# Minibinder variants against a Sphingomonas DUF2059 protein

The target was a DUF2059 domain-containing protein from Sphingomonas.

Target sequence: MKALLLLTATLLGATPALAQAPVAPAAAVQPVDPARLALAEKTVVVLVPEGVYLRLMQKQFPAMMDAMVANMDVAMPGGREKARAADPAFDERLRIMSRVMGEEMGPLMARMEPSLRIGMARALARRFDTRQLGDLNAFFATSSGKAFGEQFISLFADPEIMGEMMKAMPMMMQEMPRIMKKVEAATAHLPKPPKPKGEDE

Starting binder sequence: SDDDALDLDTFWDYLFYNLRMYFFLMFFPFIVAEASNEAEEAAEEGDFEKAEEVLEKAEDFLQKEFEIIQKMHEKVQKKFKKLQ

Predicted structure:
Amino acid sequence: MKALLLLTATLLGATPALAQAPVAPAAAVQPVDPARLALAEKTVVVLVPEGVYLRLMQKQFPAMMDAMVANMDVAMPGGREKARAADPAFDERLRIMSRVMGEEMGPLMARMEPSLRIGMARALARRFDTRQLGDLNAFFATSSGKAFGEQFISLFADPEIMGEMMKAMPMMMQEMPRIMKKVEAATAHLPKPPKPKGEDE
Amino acid sequence: SDDDALDLDTFWDYLFYNLRMYFFLMFFPFIVAEASNEAEEAAEEGDFEKAEEVLEKAEDFLQKEFEIIQKMHEKVQKKFKKLQ
């Protein structure tokens, strides 16, 4: 179970502290170099600008909904046509749902932006030295760098990228039990993990 | 008819499955970032027990969400077989 969280956190560029925690808390979390952190914070303001998720949900989520509905025509040929026949308000319900979801999810994600910026800044500061961070900041100060930074988050939320990730997810869900059995077999020689603190009788 | 009702149900189930998946993927980095930041703060203070507890709670939440999405997918796949 901890392996899934650790694996996913590592793939998303989470801090080294998360990557180390399941194995052993033998060493304290290494402090991030303050000079690196200060430079990384400048980088992150460009990559995760204030209000980026609010704009994403207001301006790009309708296109994601349209793409999602279009992909359903592939999975259910004629399915949308049949749904319209069964519910004359079908298209209006979709349109209202898309609008309301975009309007409600944007502010929620915007409230979480500071946590993402903090985590990303720590991740960058652990991976890159001050010269490399300086080079990145110099690039992001150019017109091309600013353009890339403004599009960074929306790139990962692009309907084509998200569509491919969502297509891959059913296979991962089907394979996860088999993979976890292999993990259990490979770790069978190790002592059982300590019980969580709240499991006392 | 019964086929039309099943087709409408299947469409909505598939859409809700895809929407749940979409928002799970969108919120996943935020959930990880918040848990990571809190666990790192606790570990920097030497409270490794709290750091582990924070990570376990985040893992439990993510596992429950993943299980819900898996059940939604299985429900949709079963309905697709009936429509064939």

All structures and all changes in binding were computed, and none was confirmed by measurement.

## Round 1: p.Phe11Ile

Predictions placed the binder mutation p.Phe11Ile level with the starting design, which remained the current lead. In helix 1, Phe11 had packed against target Met72, Met76, Gly79, Arg80 and Phe90. Isoleucine traded Arg80 for Ala83 and kept the rest, suggesting that this largely nonpolar patch did not require an aromatic ring.

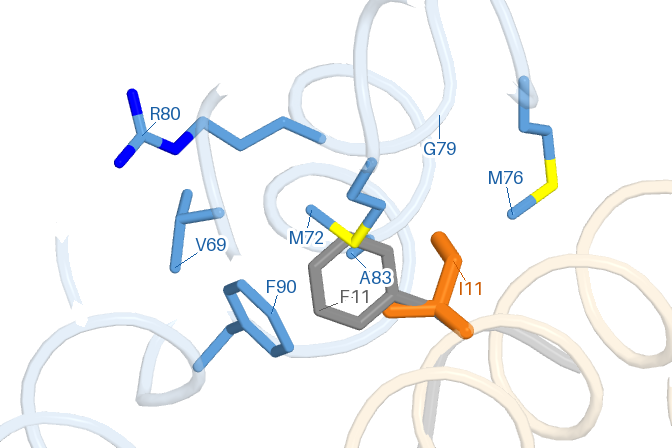
Close-up of p.Phe11Ile, with the old side chain gray, the new one orange and target residues, including Met72, Met76 and Phe90, blue. In every panel, a dashed line is a polar contact in that particular model; only those that persist from model to model count as bonds in the text.

## Round 2: p.Glu34Ala and p.Leu55Lys

Together, p.Glu34Ala and p.Leu55Lys neither helped nor hurt predicted binding and were set aside. In helix 1, Glu34 had only grazed target Met112 and Ser115, and alanine grazed Ser115 alone. In helix 2, Leu55 had rested on target Leu5, whereas lysine just brushed Leu12. The binder also shifted on the target, making either side chain hard to judge.

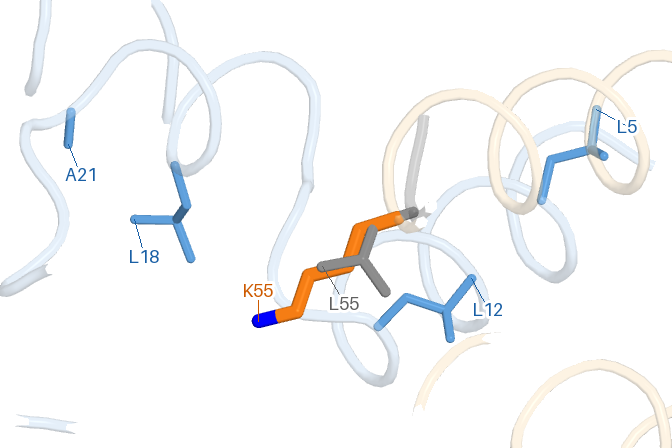
The p.Leu55Lys site with target Leu5, Leu12, Leu18 and Ala21.

## Round 3: p.Phe30Ile

With p.Phe30Ile, predicted binding moved upward, and the variant became the current lead. Phe30, in helix 1, had contacted target Tyr53, Met109, Met112 and Leu116, and isoleucine kept all but Met109. Elsewhere, binder Asp4, Phe23 and Met26 gained target Ala86, Met57 and Tyr53, respectively, while binder Phe11 lost Met76. A smaller aliphatic side chain may have let the helix settle better into this hydrophobic surface.

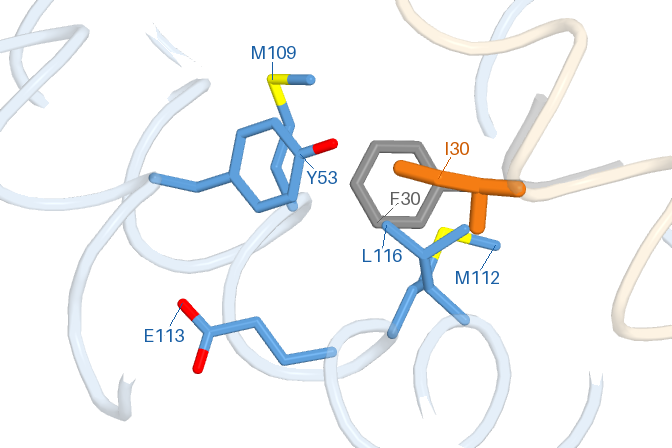
The p.Phe30Ile site with target Tyr53, Met109, Met112 and Leu116.

## Round 4: p.Asp7Ala

Modelling ranked p.Asp7Ala above the current lead, and it was carried forward alongside Ile30. Asp7, early in helix 1, had packed against target Lys82 and formed a salt bridge with it. Alanine kept only the packing, so the contacts did not explain the gain. Exposed salt bridges often contribute little, and alanine's stronger preference for helices may have mattered more.

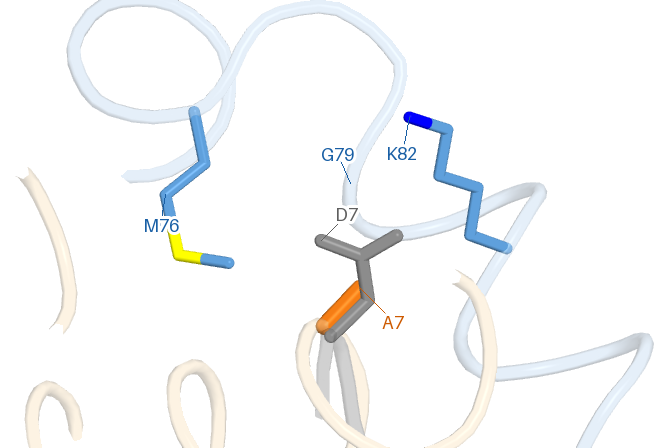
The p.Asp7Ala site with target Met76, Gly79 and Lys82.

## Round 5: p.Phe28Leu and p.Glu59Met

Binding was computed for p.Phe28Leu with p.Glu59Met, which made no clear difference and were not kept. Phe28 in helix 1 had leaned on target Thr8, but leucine found no stable partner. In helix 2, position 59 exchanged faint contacts with target Gly13, Ala14 and Thr15 for an equally faint one with Leu5. These contacts near the target's N-terminus appeared to count for little.

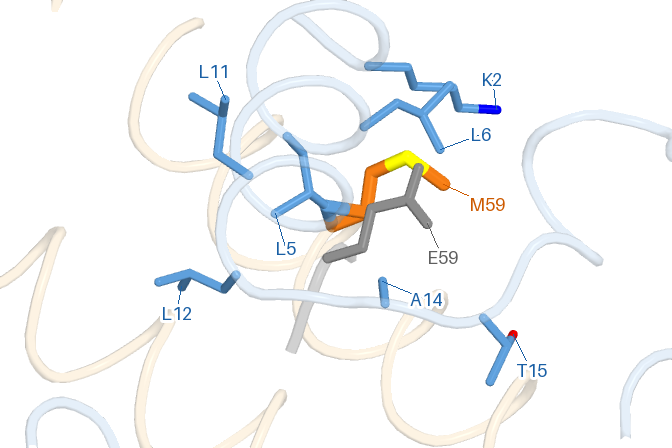
The p.Glu59Met site with target residues including Leu5, Ala14 and Thr15.

## Round 6: p.Tyr22Phe

For p.Tyr22Phe, predicted binding stayed about the same, and the current lead stood. At this helix 1 position, both rings lay against target Phe61, Met64, Met68 and Met162. Phenylalanine exchanged Met166 for Ala157, while binder Met26 lost target Tyr53 and Leu56. The hydroxyl seemed dispensable, as might be expected among such nonpolar neighbors.

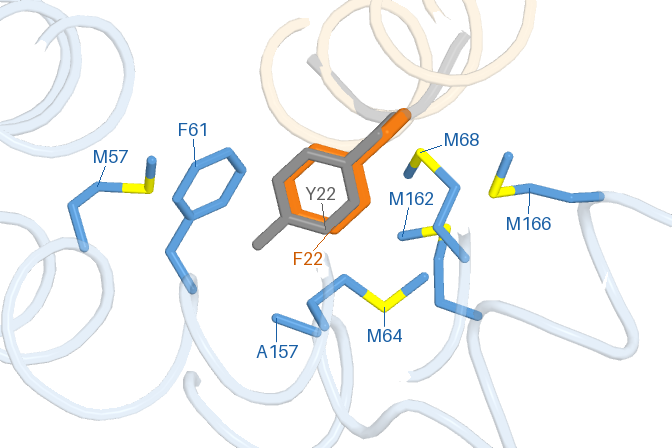
The p.Tyr22Phe site with target Phe61, Met64, Met68 and Met162.

## Round 7: p.Tyr22Phe and p.Phe28Lys

The pairing of p.Tyr22Phe and p.Phe28Lys was predicted to match the current lead and was not adopted. Phe22 made the same contacts as in the previous round. Lys28 gave up target Thr8 and only skimmed Gly13 and Pro16. The binder moved, and its Met26 reached target Phe156. Tolerance of a charge again suggested that position 28 was not a hydrophobic anchor.

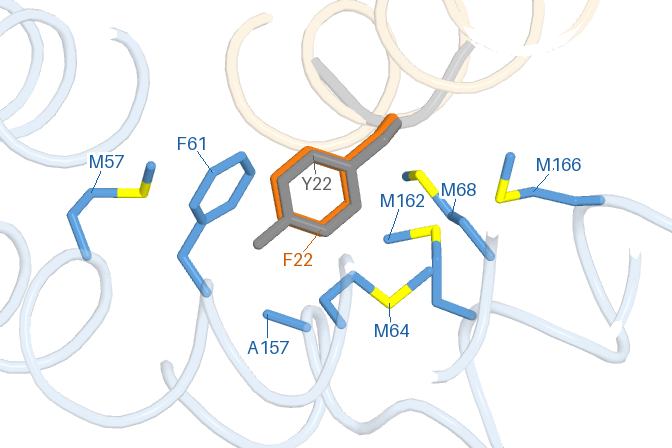
The p.Tyr22Phe site with target Phe61, Ala157, Met162 and Met166.

## Round 8: p.Ser36Asn

The mutation p.Ser36Asn neither improved nor impaired modelled binding, so serine stayed. Ser36 in helix 1 had made only glancing contact with target Val29 and Arg122, and asparagine made no lasting contact. There was probably little to lose in this exchange of small polar residues.

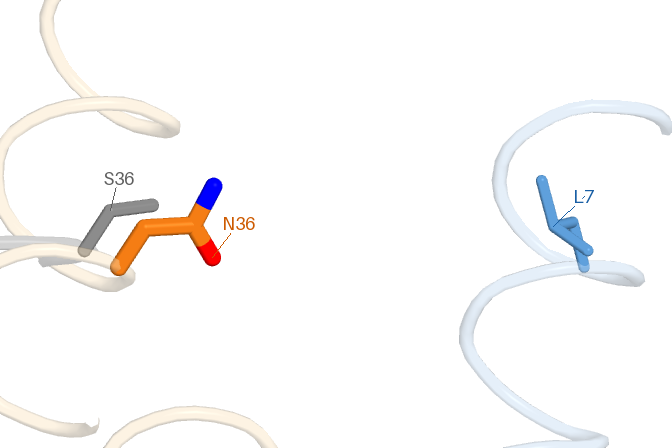
The p.Ser36Asn site with target Leu7.

## Round 9: p.Leu8Val

With p.Leu8Val, predicted binding moved downward, and the current lead kept leucine. Leu8 in helix 1 had spanned target Ala83, Ala86, Asp87 and Phe90. Valine reached only Ala83, and binder Phe11 also lost target Leu94. One carbon shorter and branched next to the backbone, valine was probably unable to fill the same space.

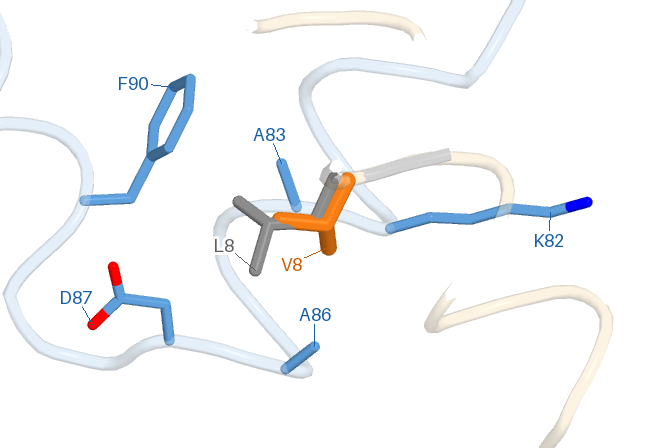
The p.Leu8Val site with target Ala83, Ala86, Asp87 and Phe90.

## Round 10: p.Asp4Trp

Calculations put p.Asp4Trp on a par with the current lead, which was unchanged. At the start of helix 1, Asp4 had touched target Lys82 and Ala86, whereas tryptophan touched Lys82 and Ala85. The binder repositioned, and its Ala43 met target Val29. The large ring apparently found no pocket that rewarded its bulk.

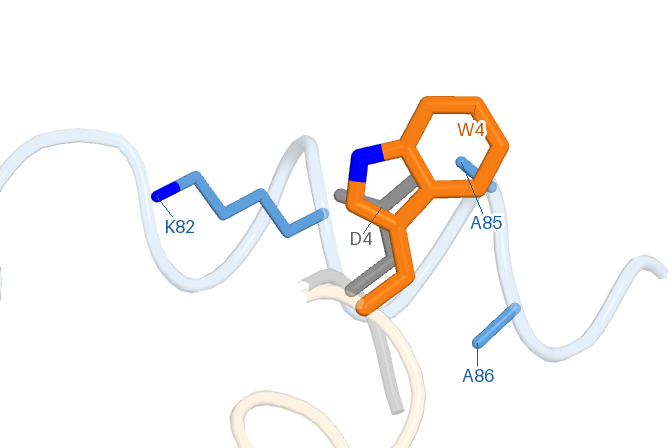
The p.Asp4Trp site with target Lys82, Ala85 and Ala86.

## Round 11: p.Phe48Ile

Binding was modelled for p.Phe48Ile, which had no clear effect and was left out. Phe48 in helix 2 had rested against target Ala26, while isoleucine had no consistent partner. Contact with a lone alanine buries little surface, which may be why its loss was tolerated.

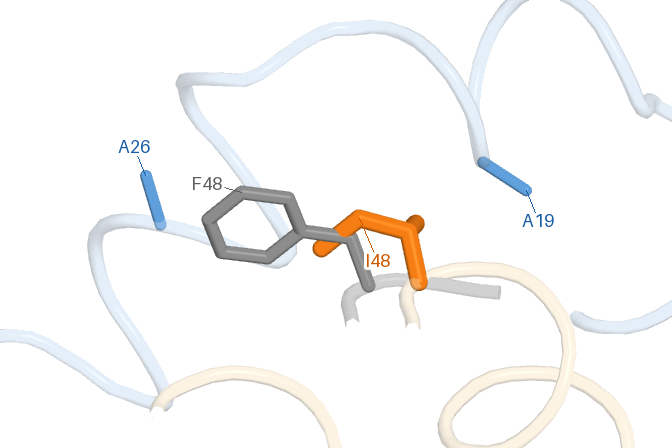
The p.Phe48Ile site with target Ala19 and Ala26.

## Round 12: p.Ile30Leu and p.Phe80Leu

Predicted binding rose with p.Ile30Leu and p.Phe80Leu, and both joined Ala7 in the current lead. In the preceding lead, Ile30 had contacted target Tyr53 and Met112, and leucine added Met109 and Leu116. In helix 2, position 80 lay against target Met76 both before and after. Binder Tyr14 gained Met76, while binder Met26 lost Tyr53. Leucine's branching may have suited the pocket around position 30 better, but neither mutation was tested alone, so neither could take the credit.

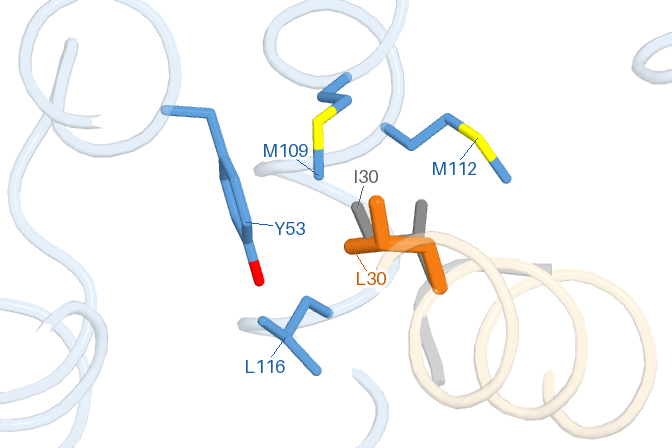
The p.Ile30Leu site with target Tyr53, Met109, Met112 and Leu116.

## Round 13: p.Glu38Ile and p.Glu40Tyr

Predictions ranked p.Glu38Ile with p.Glu40Tyr alongside the current lead, and both helix 1 glutamates stayed. Position 38 had no persistent target contact in either form. Glu40 had formed salt bridges with target Arg122 and Arg126. Tyrosine instead packed against Val29 and Arg122, and binder Asn37 gained a hydrogen bond to Arg122. These new interactions may have offset the lost charge pairs.

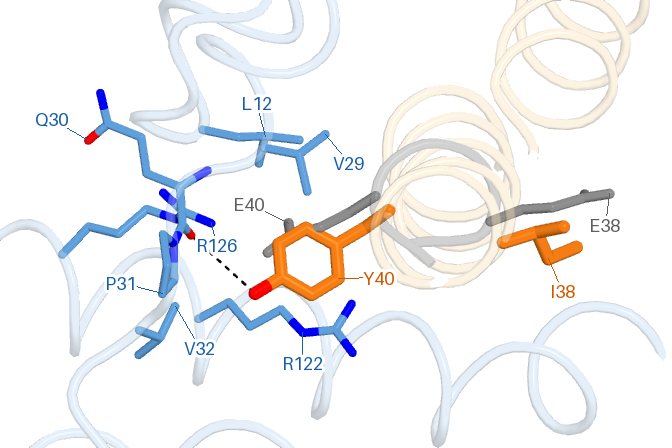
The p.Glu40Tyr and p.Glu38Ile sites with target Val29, Arg122 and Arg126.

## Round 14: p.Tyr17Arg

The mutation p.Tyr17Arg neither helped nor hurt computed binding and was not retained. Tyr17 in helix 1 had scarcely reached target Pro170, and arginine held no contact. Binder Met21, Phe24 and Met26 picked up target Pro170, Met169 and Tyr53, respectively, while binder Tyr22 lost Met166. Position 17 itself appeared peripheral.

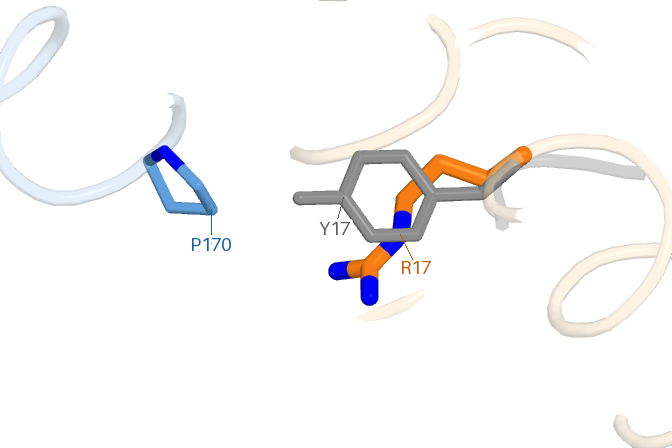
The p.Tyr17Arg site with target Pro170.

## Round 15: p.Glu56Trp

For p.Glu56Trp, expected binding was essentially flat, and the current lead held. Glu56 in helix 2 had lacked a stable partner, whereas tryptophan lay against target Pro196 and Glu199. Both belong to the charged, proline-rich C-terminal tail, which may be too mobile to offer a useful grip.

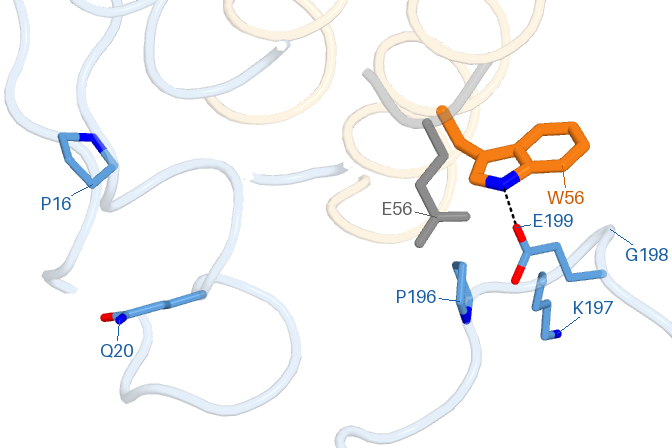
The p.Glu56Trp site with target residues including Pro196 and Glu199.

## Round 16: p.Leu8Met and p.Leu55Glu

Modelling placed p.Leu8Met with p.Leu55Glu level with the current lead, and neither was carried forward. Met8 kept target Ala83, Ala86 and Asp87 but lost Phe90. Position 55 went from packing against target Ala19 to brushing Leu5, and binder Asp3 lost its salt bridge to target Lys82. Unlike valine, methionine was probably long enough to stand in for Leu8, although it was not tested alone.

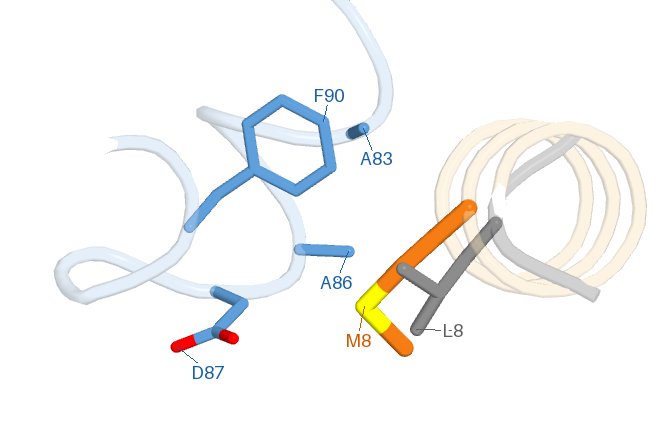
The p.Leu8Met site with target Ala83, Ala86, Asp87 and Phe90.

## Final design: p.Asp7Ala, p.Phe30Leu and p.Phe80Leu

The best design overall came from round 12. Its predicted binding was far better than that of the start, and its interface was modelled with confidence.

Final binder sequence: SDDDALALDTFWDYLFYNLRMYFFLMFFPLIVAEASNEAEEAAEEGDFEKAEEVLEKAEDFLQKEFEIIQKMHEKVQKKLKKLQ

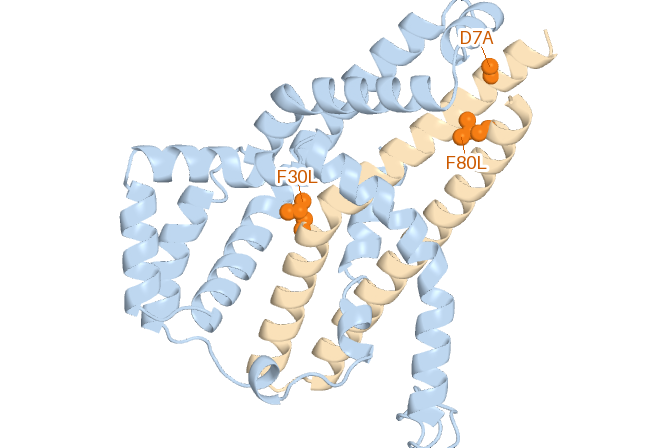
The whole final complex, with the target pale blue, the binder pale orange and side chains that differ from the start as orange spheres.

## What the predictions favored

The predictions favored a long hydrophobic face on helix 1, laid against the target's methionine-rich helices. Binder Leu8, Phe11 and Trp12 gathered around target Phe90. Binder Leu19, Tyr22 and Phe23 surrounded target Phe61, and binder Met26, Phe27 and Leu30 met target Met109. At the polar end, binder Asn37 hydrogen-bonded to the backbone of target Ser115, and binder Glu40 paired with target Arg122 and Arg126. Many of these positions were never varied, so their roles rested on modelled contacts alone.

Among the binder positions tested, 8 called for a long nonpolar side chain, with shortening to valine the change to avoid. Position 30 did better with isoleucine than phenylalanine, and leucine there did better still when paired with Leu80. Alanine was preferred to aspartate at position 7 despite the lost salt bridge. Position 11 accepted isoleucine, and position 22 accepted a ring without the hydroxyl. Adding bulk at the edges or altering contacts with the target's terminal stretches brought no predicted gain, so the predictions favored attention to side-chain fit along helix 1.